A glutamate, flanked on its helix by aromatic side chains, marked one edge of the site studied on the HigA family addiction module antitoxin of Oceanibaculum nanhaiense. The binder was a nanobody. All structures and binding outcomes described here came from computational prediction, and none was measured.

The target sequence was: MAAATATATRDAFAIVTPGDVLKEEFLAEYGLSQNALARAIGISPNRIAEIVNDRRRITADTALRLGLYFGNSPEFWLNLQSQYDLKLAQRALGEEEARRIKAHKAA

The starting nanobody was: QVQLQESGGGLVQPGGSLRLSCAASGSSISPYHLGWYRQPPGKQREWVATIFISGLTFYADSVKGRFAISRDNAKNTVYLQMNDLKPEDTAVYYCNANGPIVASWGQGTQVTVSS

Structure prediction before any mutation:
């Protein structure tokens, strides 16, 4: 229970997790079970469950498999993951620490 | 199956705007996630934006804040509003309807951004 407490966003432009997208926009909308997806893309049901519950990142290998299966390209899944990772990192860094980091002399 | 046709491409100066349309026929777009992809000259097709069945939108980093995807289910059409265009946005733009069995693709519309 401890590690998952900060996955939800609270702002008005809510940030959806990669697990939320896979679960809600694909599995639920298409009536597709986690086991059926796992069989279709050749990875374990436990790995799918971990992604759905935000316990496992979408790697390049998984992104490729999902993109081939759903037809929405690996870049969709990779961007979904990377944008979420960046948001979490920004939240953890905090505004005060971010202000202390000065940009190298930008042109 | 849903059939897609893009329009609205053209030549535009850097900093300009363009609105792409993708008209669907054969069936409703309502049950599909809709997206825009682009293929720059000599490069592989790359994802640009998605609007889910739920209406949630999602964008590639390179276009975030400049492009807006929308859907009008009543007109059976998906749109891409492109603002602050840059030379690197030059590409053939394709719309896509993503269903549980097969994705449908349009034939593409050329967008050229040049000074």
């Amino acid at each position: 229970m401890a590690a998952a407490t900060a996955t939800a966003t609270r702002d008005a432009f809510a940030i959806v997790t990669p697990g939320d997208v896979l679960k809600e926009e694909f599995l639920a909308e298409y009536g597709l079970s986690q086991n059926a997806l796992a069989r279709a893309i050749g990875i374990s049901p436990n790995r799918i469950a971990e992604i759905v519950n935000d316990r496992r990142r979408i790697t390049a290998d998984t992104a490729l498999r999902l993109g081939l299966y759903f037809g929405n390209s690996p870049e969709f899944w990779l961007n979904l993951q990377s944008q979420y990772d960046l948001k979490l990192a920004q939240r953890a860094l905090g505004e005060e620490e971010a202000r202390r980091i000065k940009a190298h002399k930008a042109a | 199956q849903v059939q897609l046709q893009e329009s609205g491409g053209g030549l535009v100066q850097p900093g300009g705007s363009l609105r792409l349309s993708c008209a669907a026929s054969g069936s409703s777009i309502s049950p599909y996630h809709l997206g825009w992809y682009r293929q720059p000259p000599g490069k592989q097709r790359e994802w640009v934006a998605t609007i889910f069945i739920s209406g949630l939108t999602f964008y590639a980093d390179s276009v975030k804040g400049r492009f807006a995807i929308s859907r009008d289910n009543a007109k059976n059409t998906v749109y891409l509003q492109m603002n602050d265009l840059k030379p690197e946005d030059t590409a053939v733009y394709y719309c896509n309807a993503n269903g549980p069995i097969v994705a449908s693709w349009g034939q593409g519309t050329q967008v050229t951004v040049s000074s």

Residues were numbered sequentially along each chain, not by an antibody scheme. In the starting model, binder His33 and Ser54 hydrogen-bonded to that glutamate, Glu25, the former through the target backbone. Binder Trp47, Thr50, Phe52 and Phe58 gathered around target Phe76, while CDR3 met target Tyr30. Each variant was made from the best design at that point, called the baseline.

The variant carrying Y32H and G99K far outperformed the starting design in predicted binding. In CDR3, Gly99 had only grazed target Tyr30, whereas Lys99 lay against it, plausibly using its long aliphatic stem to cover the ring. His32 in CDR1 made slight contact with the same tyrosine. The pose shifted, and binder Tyr37 gained a hydrogen bond to target Ser73, although binder Asn98 lost some of its own. Neither change could be credited alone, and both were carried forward.

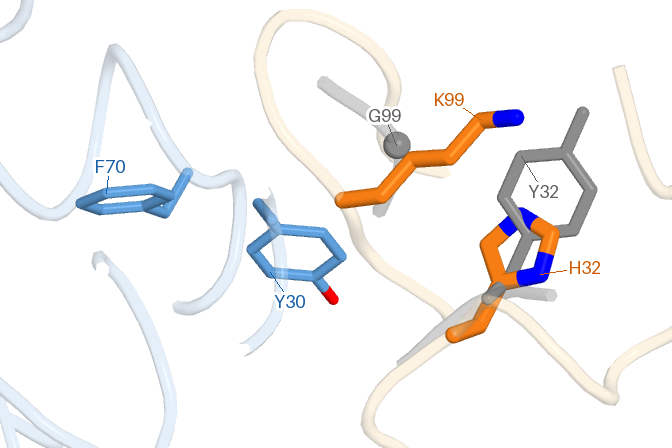
G99K and Y32H beside target Tyr30 and Phe70, with old side chains in gray, new ones in orange and target residues in blue. Here and below, any dashes link polar atoms that lie close in one sampled model; some don't hold up in repeat predictions, and the text doesn't count them.

L56H with Y59V, both in CDR2, appeared to boost modelled binding. Leu56 had scarcely reached target Glu25, but His56 hydrogen-bonded to it, offering a donor to an acidic residue. Position 59 bonded to target Gln83 through its backbone with either side chain, so the histidine was the likelier source of the gain. This variant became the baseline.

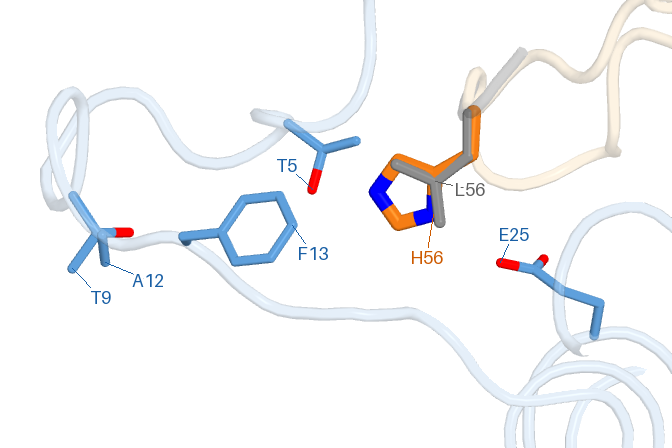
L56H with target Glu25, Ala12 and Phe13.

For T50M with F58Y, the expected strength of binding shrank. Met50 kept the threonine's contact with target Phe76 and extended to Asn72, while Tyr58 gained a hydrogen bond to target Gln83 and left Asn79. These CDR2 contacts did not clearly explain the decline, and the baseline was kept.

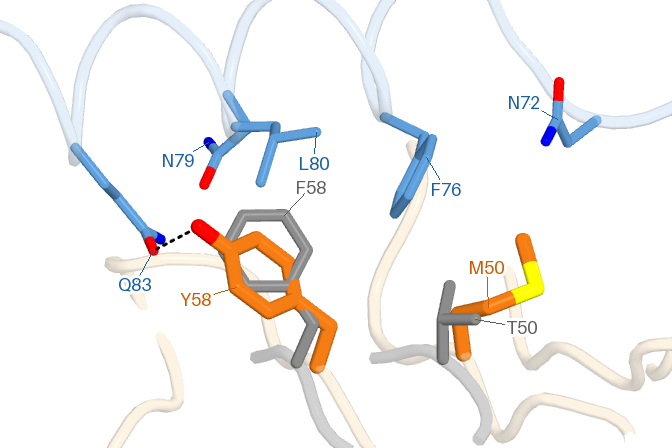
F58Y and T50M with target Asn72, Phe76, Asn79, Leu80 and Gln83.

Predicted binding with P31D and S54V worsened greatly. Valine, lacking a hydroxyl, lost the hydrogen bond from Ser54 to target Glu25. Asp31 in CDR1 stayed as marginal to target Tyr30 as the proline had been, although its negative charge may have been unwelcome near an acidic helix.

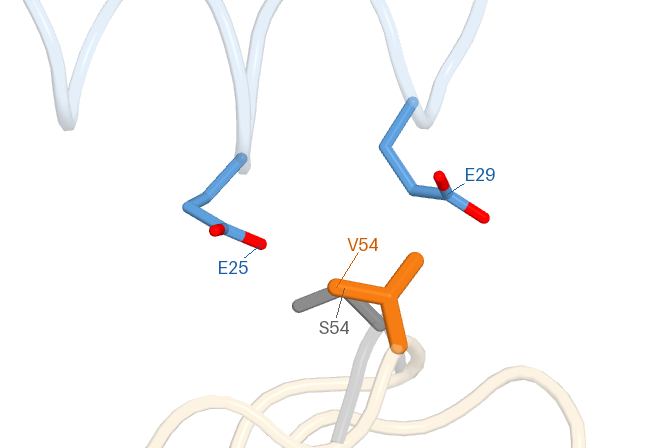
S54V with target Glu25 and Glu29.

The variant combining F58Y and P100A had a much lower computed affinity than the baseline. Tyr58 kept the phenylalanine's packing and again bonded to target Gln83. In CDR3, however, Pro100 had nestled among target Tyr30, Tyr69 and Phe70, which alanine hardly reached, and binder Ile53 and Lys99 also came away from Tyr30. Poorer coverage of this aromatic patch was a plausible cause.

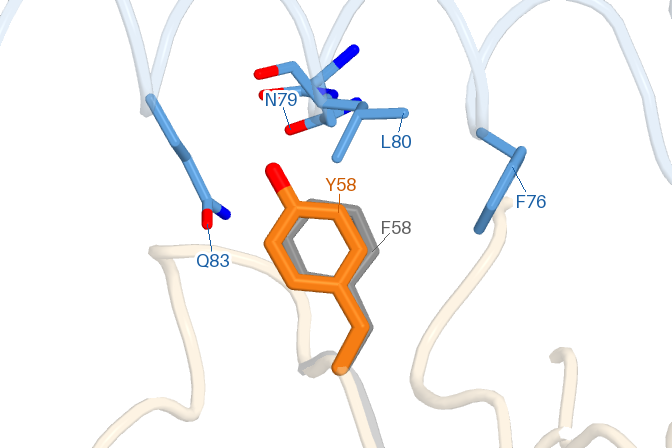
F58Y with target Phe76, Asn79, Leu80 and Gln83.

With S54D, P100E and I101W, the predicted affinity of the binder fell sharply. No reliable pose emerged, so the new contacts were unknown. Judging from the baseline, Asp54 would have faced the like charge of target Glu25, Glu100 would have brought a carboxylate into the aromatic patch, and Trp101 would have added bulk beside target Tyr69.

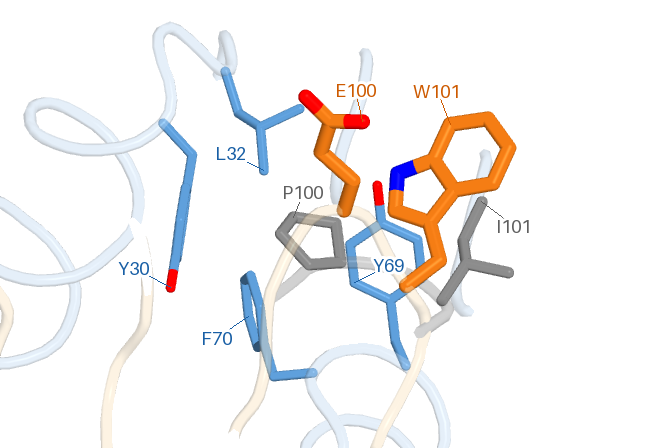
I101W and P100E, laid onto the baseline pose, with target Tyr30, Leu32, Tyr69 and Phe70.

The S54A and I101V variant underperformed the baseline in modelled binding. Val101 preserved both the packing and the main-chain hydrogen bond that isoleucine had made with target Tyr69. Ala54 gave up the bond to target Glu25, which made the missing hydroxyl the more evident liability.

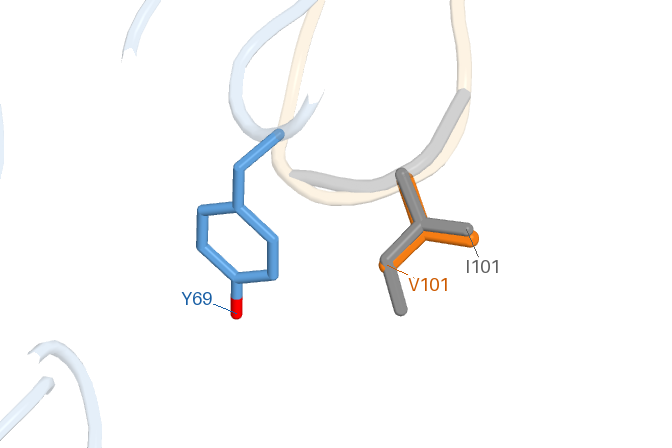
I101V with target Tyr69.

Together, F52L, F58V and N98F appeared to compromise predicted binding. Leu52 reached the same target residues as the phenylalanine, but Val58 no longer met target Gln83. Phe98 found target Phe26 while losing the asparagine's backbone bond to Tyr30, and binder His56 lost its bond to target Glu25. The smaller CDR2 side chains may have covered the hydrophobic surface less fully.

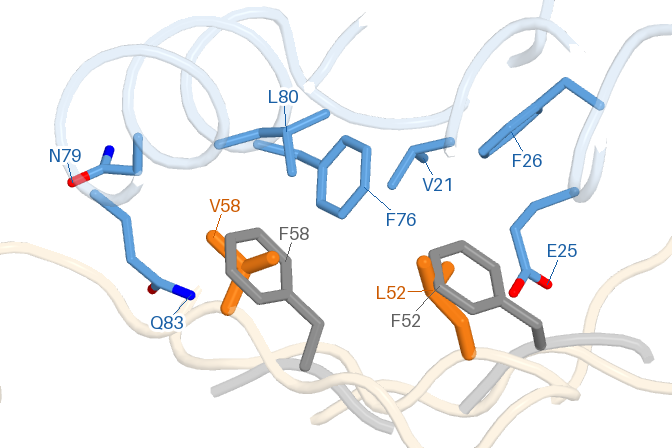
F52L and F58V with target Val21, Glu25, Phe26, Phe76, Leu80 and Gln83.

For the variant with I53V, T57V and I101R, the computed strength of binding grew. Val53 stayed on target Glu29 but released Tyr30, position 57 still made no lasting contact, and Arg101 held target Tyr69 as isoleucine had. The gains lay elsewhere: the backbones of binder Pro31, Asp61 and Lys99 formed hydrogen bonds to target Tyr30, Gln83 and Phe70, respectively, while binder Asn98 lost its bond to Tyr30. The nanobody may therefore have seated itself better, though no single change could be credited. All three entered the baseline.

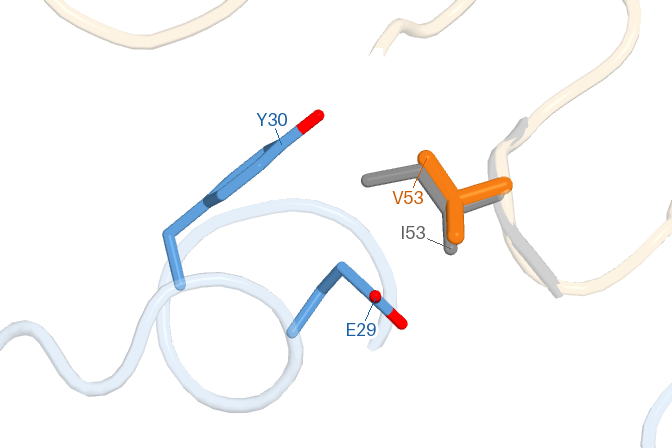
I53V with target Glu29 and Tyr30.

Modelled binding with H32L, F52K and S54P worsened severely, and the complex could not be placed with confidence. His32 had been peripheral, but Phe52 had rested on target Glu25, Phe26 and Phe76. Lysine would have put a charge on that largely hydrophobic surface, while proline would have removed the serine's hydrogen bond and constrained CDR2.

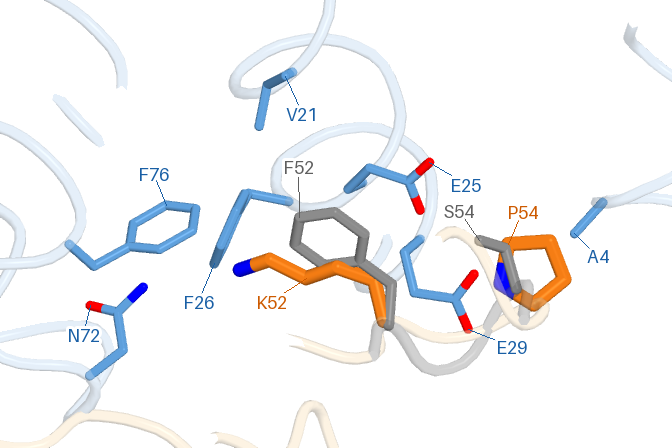
F52K and S54P, laid onto the baseline pose, with target Val21, Glu25, Phe26, Glu29 and Phe76.

Predicted affinity was lower for the F52M and V53I variant than for the baseline. Met52 retained the phenylalanine's partners, and Ile53 regained target Tyr30. However, the recently acquired backbone bonds from binder Asp61 and Lys99 disappeared. This was consistent with Val53 favoring the newer seating, although losing the ring at position 52 could equally have mattered.

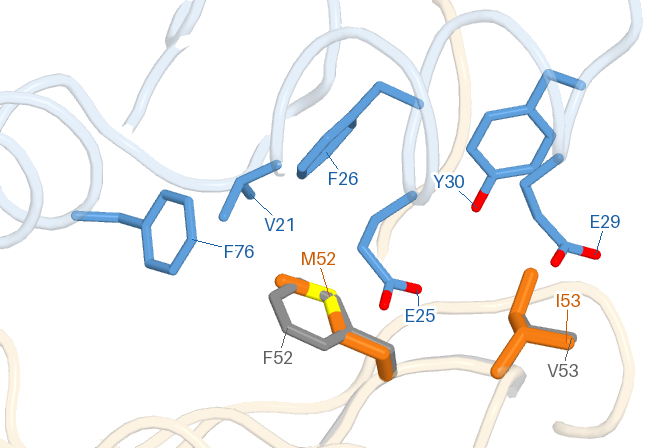
F52M and V53I with target Glu25, Phe26, Glu29, Tyr30 and Phe76.

With F58V and K99E, the expected affinity for the target fell steeply. Val58 touched target Val16 instead of covering Phe76 and Leu80. Glu99 lost both the lysine's packing against target Tyr30 and its main-chain bond with Phe70. CDR2 and CDR3 thus each surrendered an aromatic partner, which may have accounted for the size of the drop.

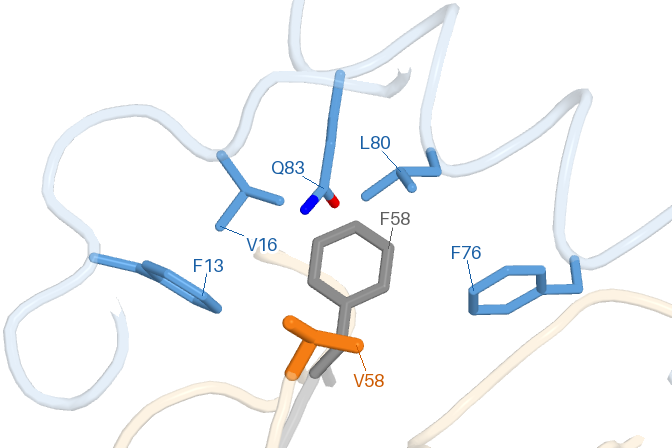
F58V with target Val16, Phe76, Leu80 and Gln83.

The H33Y and V59T variant fell far short of the baseline in computed binding. Thr59 kept the backbone bond to target Gln83. In CDR1, Tyr33 remained on target Phe26 and Tyr30 but exchanged the histidine's bond to the Glu25 backbone for one to that of Phe70. Framework contacts also rearranged, bringing binder Glu46 near the like-charged target Glu75. The larger ring probably fitted poorly where histidine had sat.

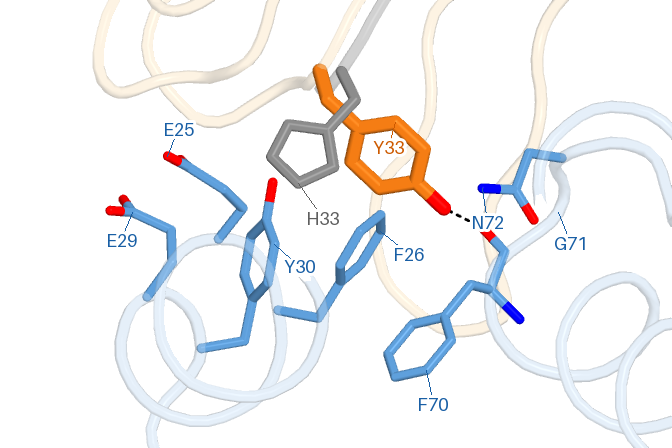
H33Y with target Glu25, Phe26, Tyr30, Phe70 and Asn72.

H56L with N98F appeared to compromise predicted binding heavily. Leu56 lay against target Glu25 but could not replace the histidine's hydrogen bond. Phe98 added target Phe26 and Phe70 to the asparagine's contacts with Gly71 and Asn72, yet the backbone bonds from binder Asp61 and Lys99 were lost. Extra hydrophobic contact seemingly failed to compensate for the polar losses.

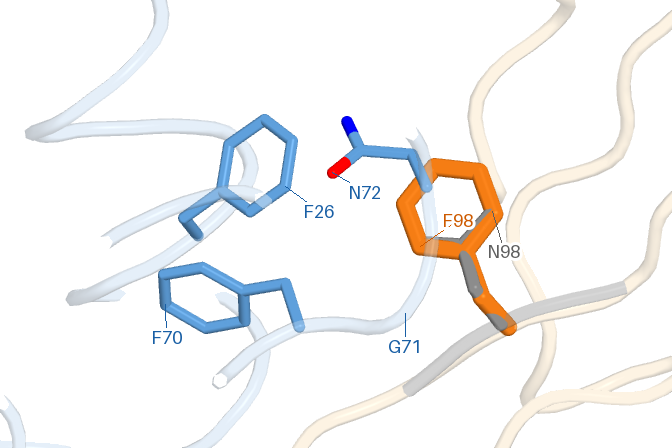
N98F with target Phe26, Phe70, Gly71 and Asn72.

For S54R with R101G, the modelled strength of binding diminished. Arg54 replaced the serine's hydrogen bond with salt bridges to target Glu25 and Glu29, an apparently good match. Gly101 kept the main-chain bond to target Tyr69 but had no side chain to lay against it. Either that loss outweighed the salt bridges, or a long, flexible arginine was itself no improvement on serine.

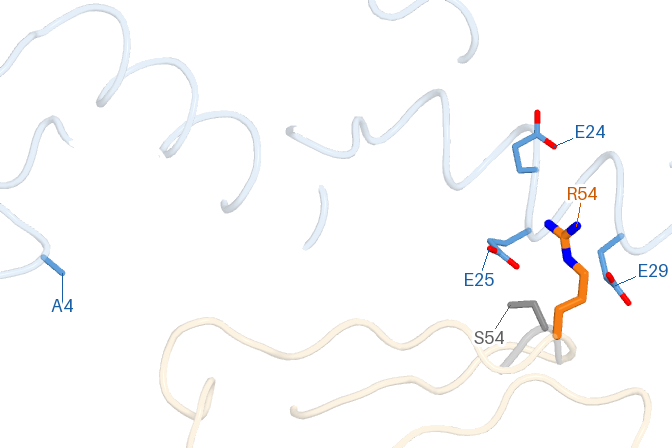
S54R with target Glu24, Glu25 and Glu29.

Binding with S54A and H56E was predicted to worsen markedly. Both CDR2 positions lost their hydrogen bonds to target Glu25, and Glu56 set another carboxylate near it. The pose shifted, and binder His33 ceased to pack against the glutamate. Missing donors and charge repulsion were the likely causes.

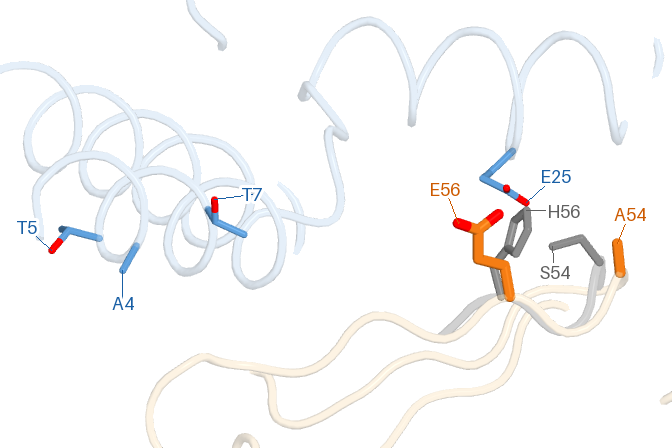
H56E and S54A with target Glu25, Thr5 and Thr7.

The variant bearing P31I, H56M and R101G showed a lower computed affinity than the baseline. Ile31 preserved the proline's backbone bond to target Tyr30. Met56 only brushed target Val16 and Glu25, without the histidine's hydrogen bond, and Gly101 again forfeited packing against target Tyr69. Binder Phe58 also left target Phe76, so several losses could have contributed.

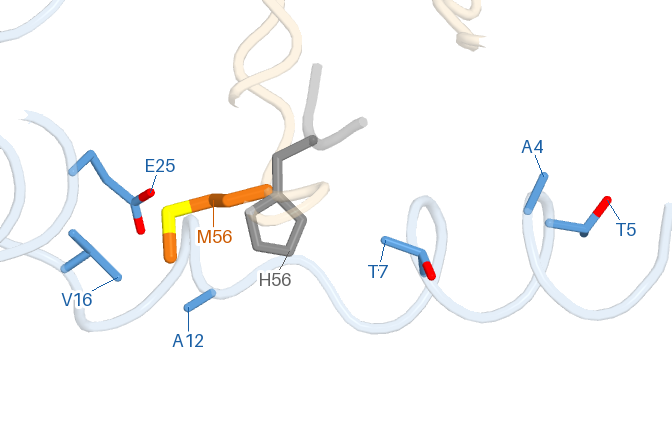
H56M with target Ala12, Val16 and Glu25.

With T50N, H56F and P100G, predicted affinity fell a long way, and the model gave no trustworthy arrangement of the complex. In the baseline pose, Asn50 would have placed an amide against target Phe76, and Phe56 would have offered no donor to target Glu25. Gly100 would have withdrawn the proline ring from the aromatic patch and perhaps loosened CDR3.

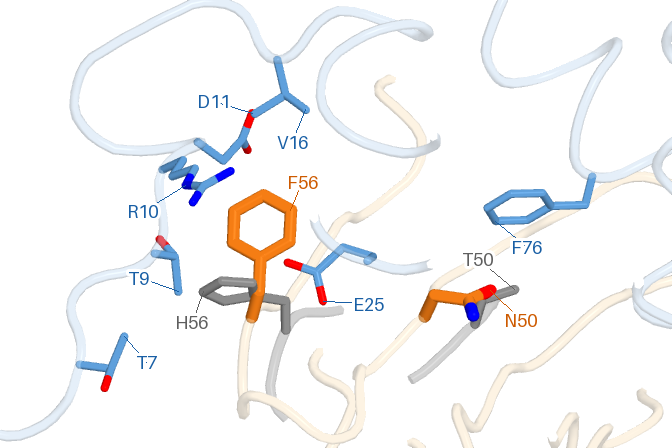
H56F and T50N, laid onto the baseline pose, with target Val16, Glu25 and Phe76.

The G55P, H56Y and V102I variant underperformed the baseline in expected binding. Position 55 made no stable target contact before or after, and position 102 remained at the fringe of target Tyr69, Phe70 and Gly71. Despite its hydroxyl, Tyr56 did not reproduce the bond to target Glu25, suggesting that the donor's placement mattered. An effect of proline on the shape of CDR2 could not be excluded.

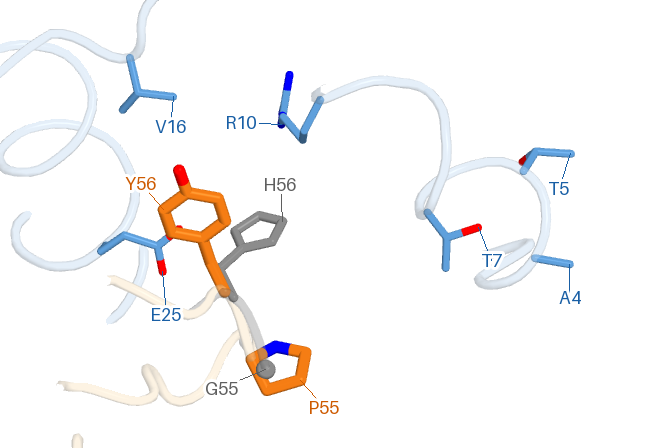
H56Y and G55P with target Arg10, Val16 and Glu25.

The best design overall combined Y32H, I53V, L56H, T57V, Y59V, G99K and I101R. Its interface was modelled with confidence, and it was predicted to bind far better than the starting nanobody.

Its sequence was: QVQLQESGGGLVQPGGSLRLSCAASGSSISPHHLGWYRQPPGKQREWVATIFVSGHVFVADSVKGRFAISRDNAKNTVYLQMNDLKPEDTAVYYCNANKPRVASWGQGTQVTVSS

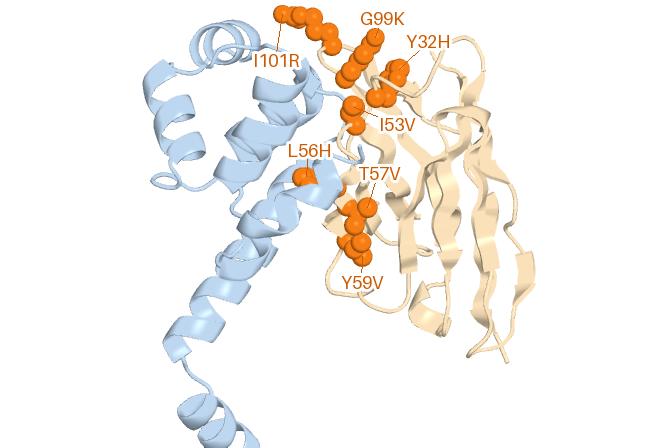
The final complex, with the target in pale blue, the binder in pale orange and side chains that differ from the start as orange spheres.

Taken together, the predictions favored compact hydrogen-bond donors around target Glu25, supplied by binder His33, Ser54 and His56. Over the hydrophobic surface of target Phe26, Phe76 and Leu80, they favored the binder's Phe52 and Phe58 rings, accompanied by Trp47 and a small Thr50. At target Tyr30, Tyr69 and Phe70, the preferred CDR3 had Pro100 between residues that could both pack and pair with the target backbone, here Lys99 and Arg101. Framework contacts completed the interface, with binder Tyr37, Arg45 and Asp61 meeting target Ser73, Glu75 and Gln83, respectively.

Because changes were always made in combination, the preference at any one position remained an inference. With that caveat, the predictions argued against acidic residues at binder positions 54, 56, 99 and 100, nonpolar replacements for the donors to target Glu25, smaller side chains at 52, 58, 100 and 101, and bulky rings at 33 and 98. They favored keeping hydrogen bonds and aromatic packing intact together over adding contacts at the expense of either.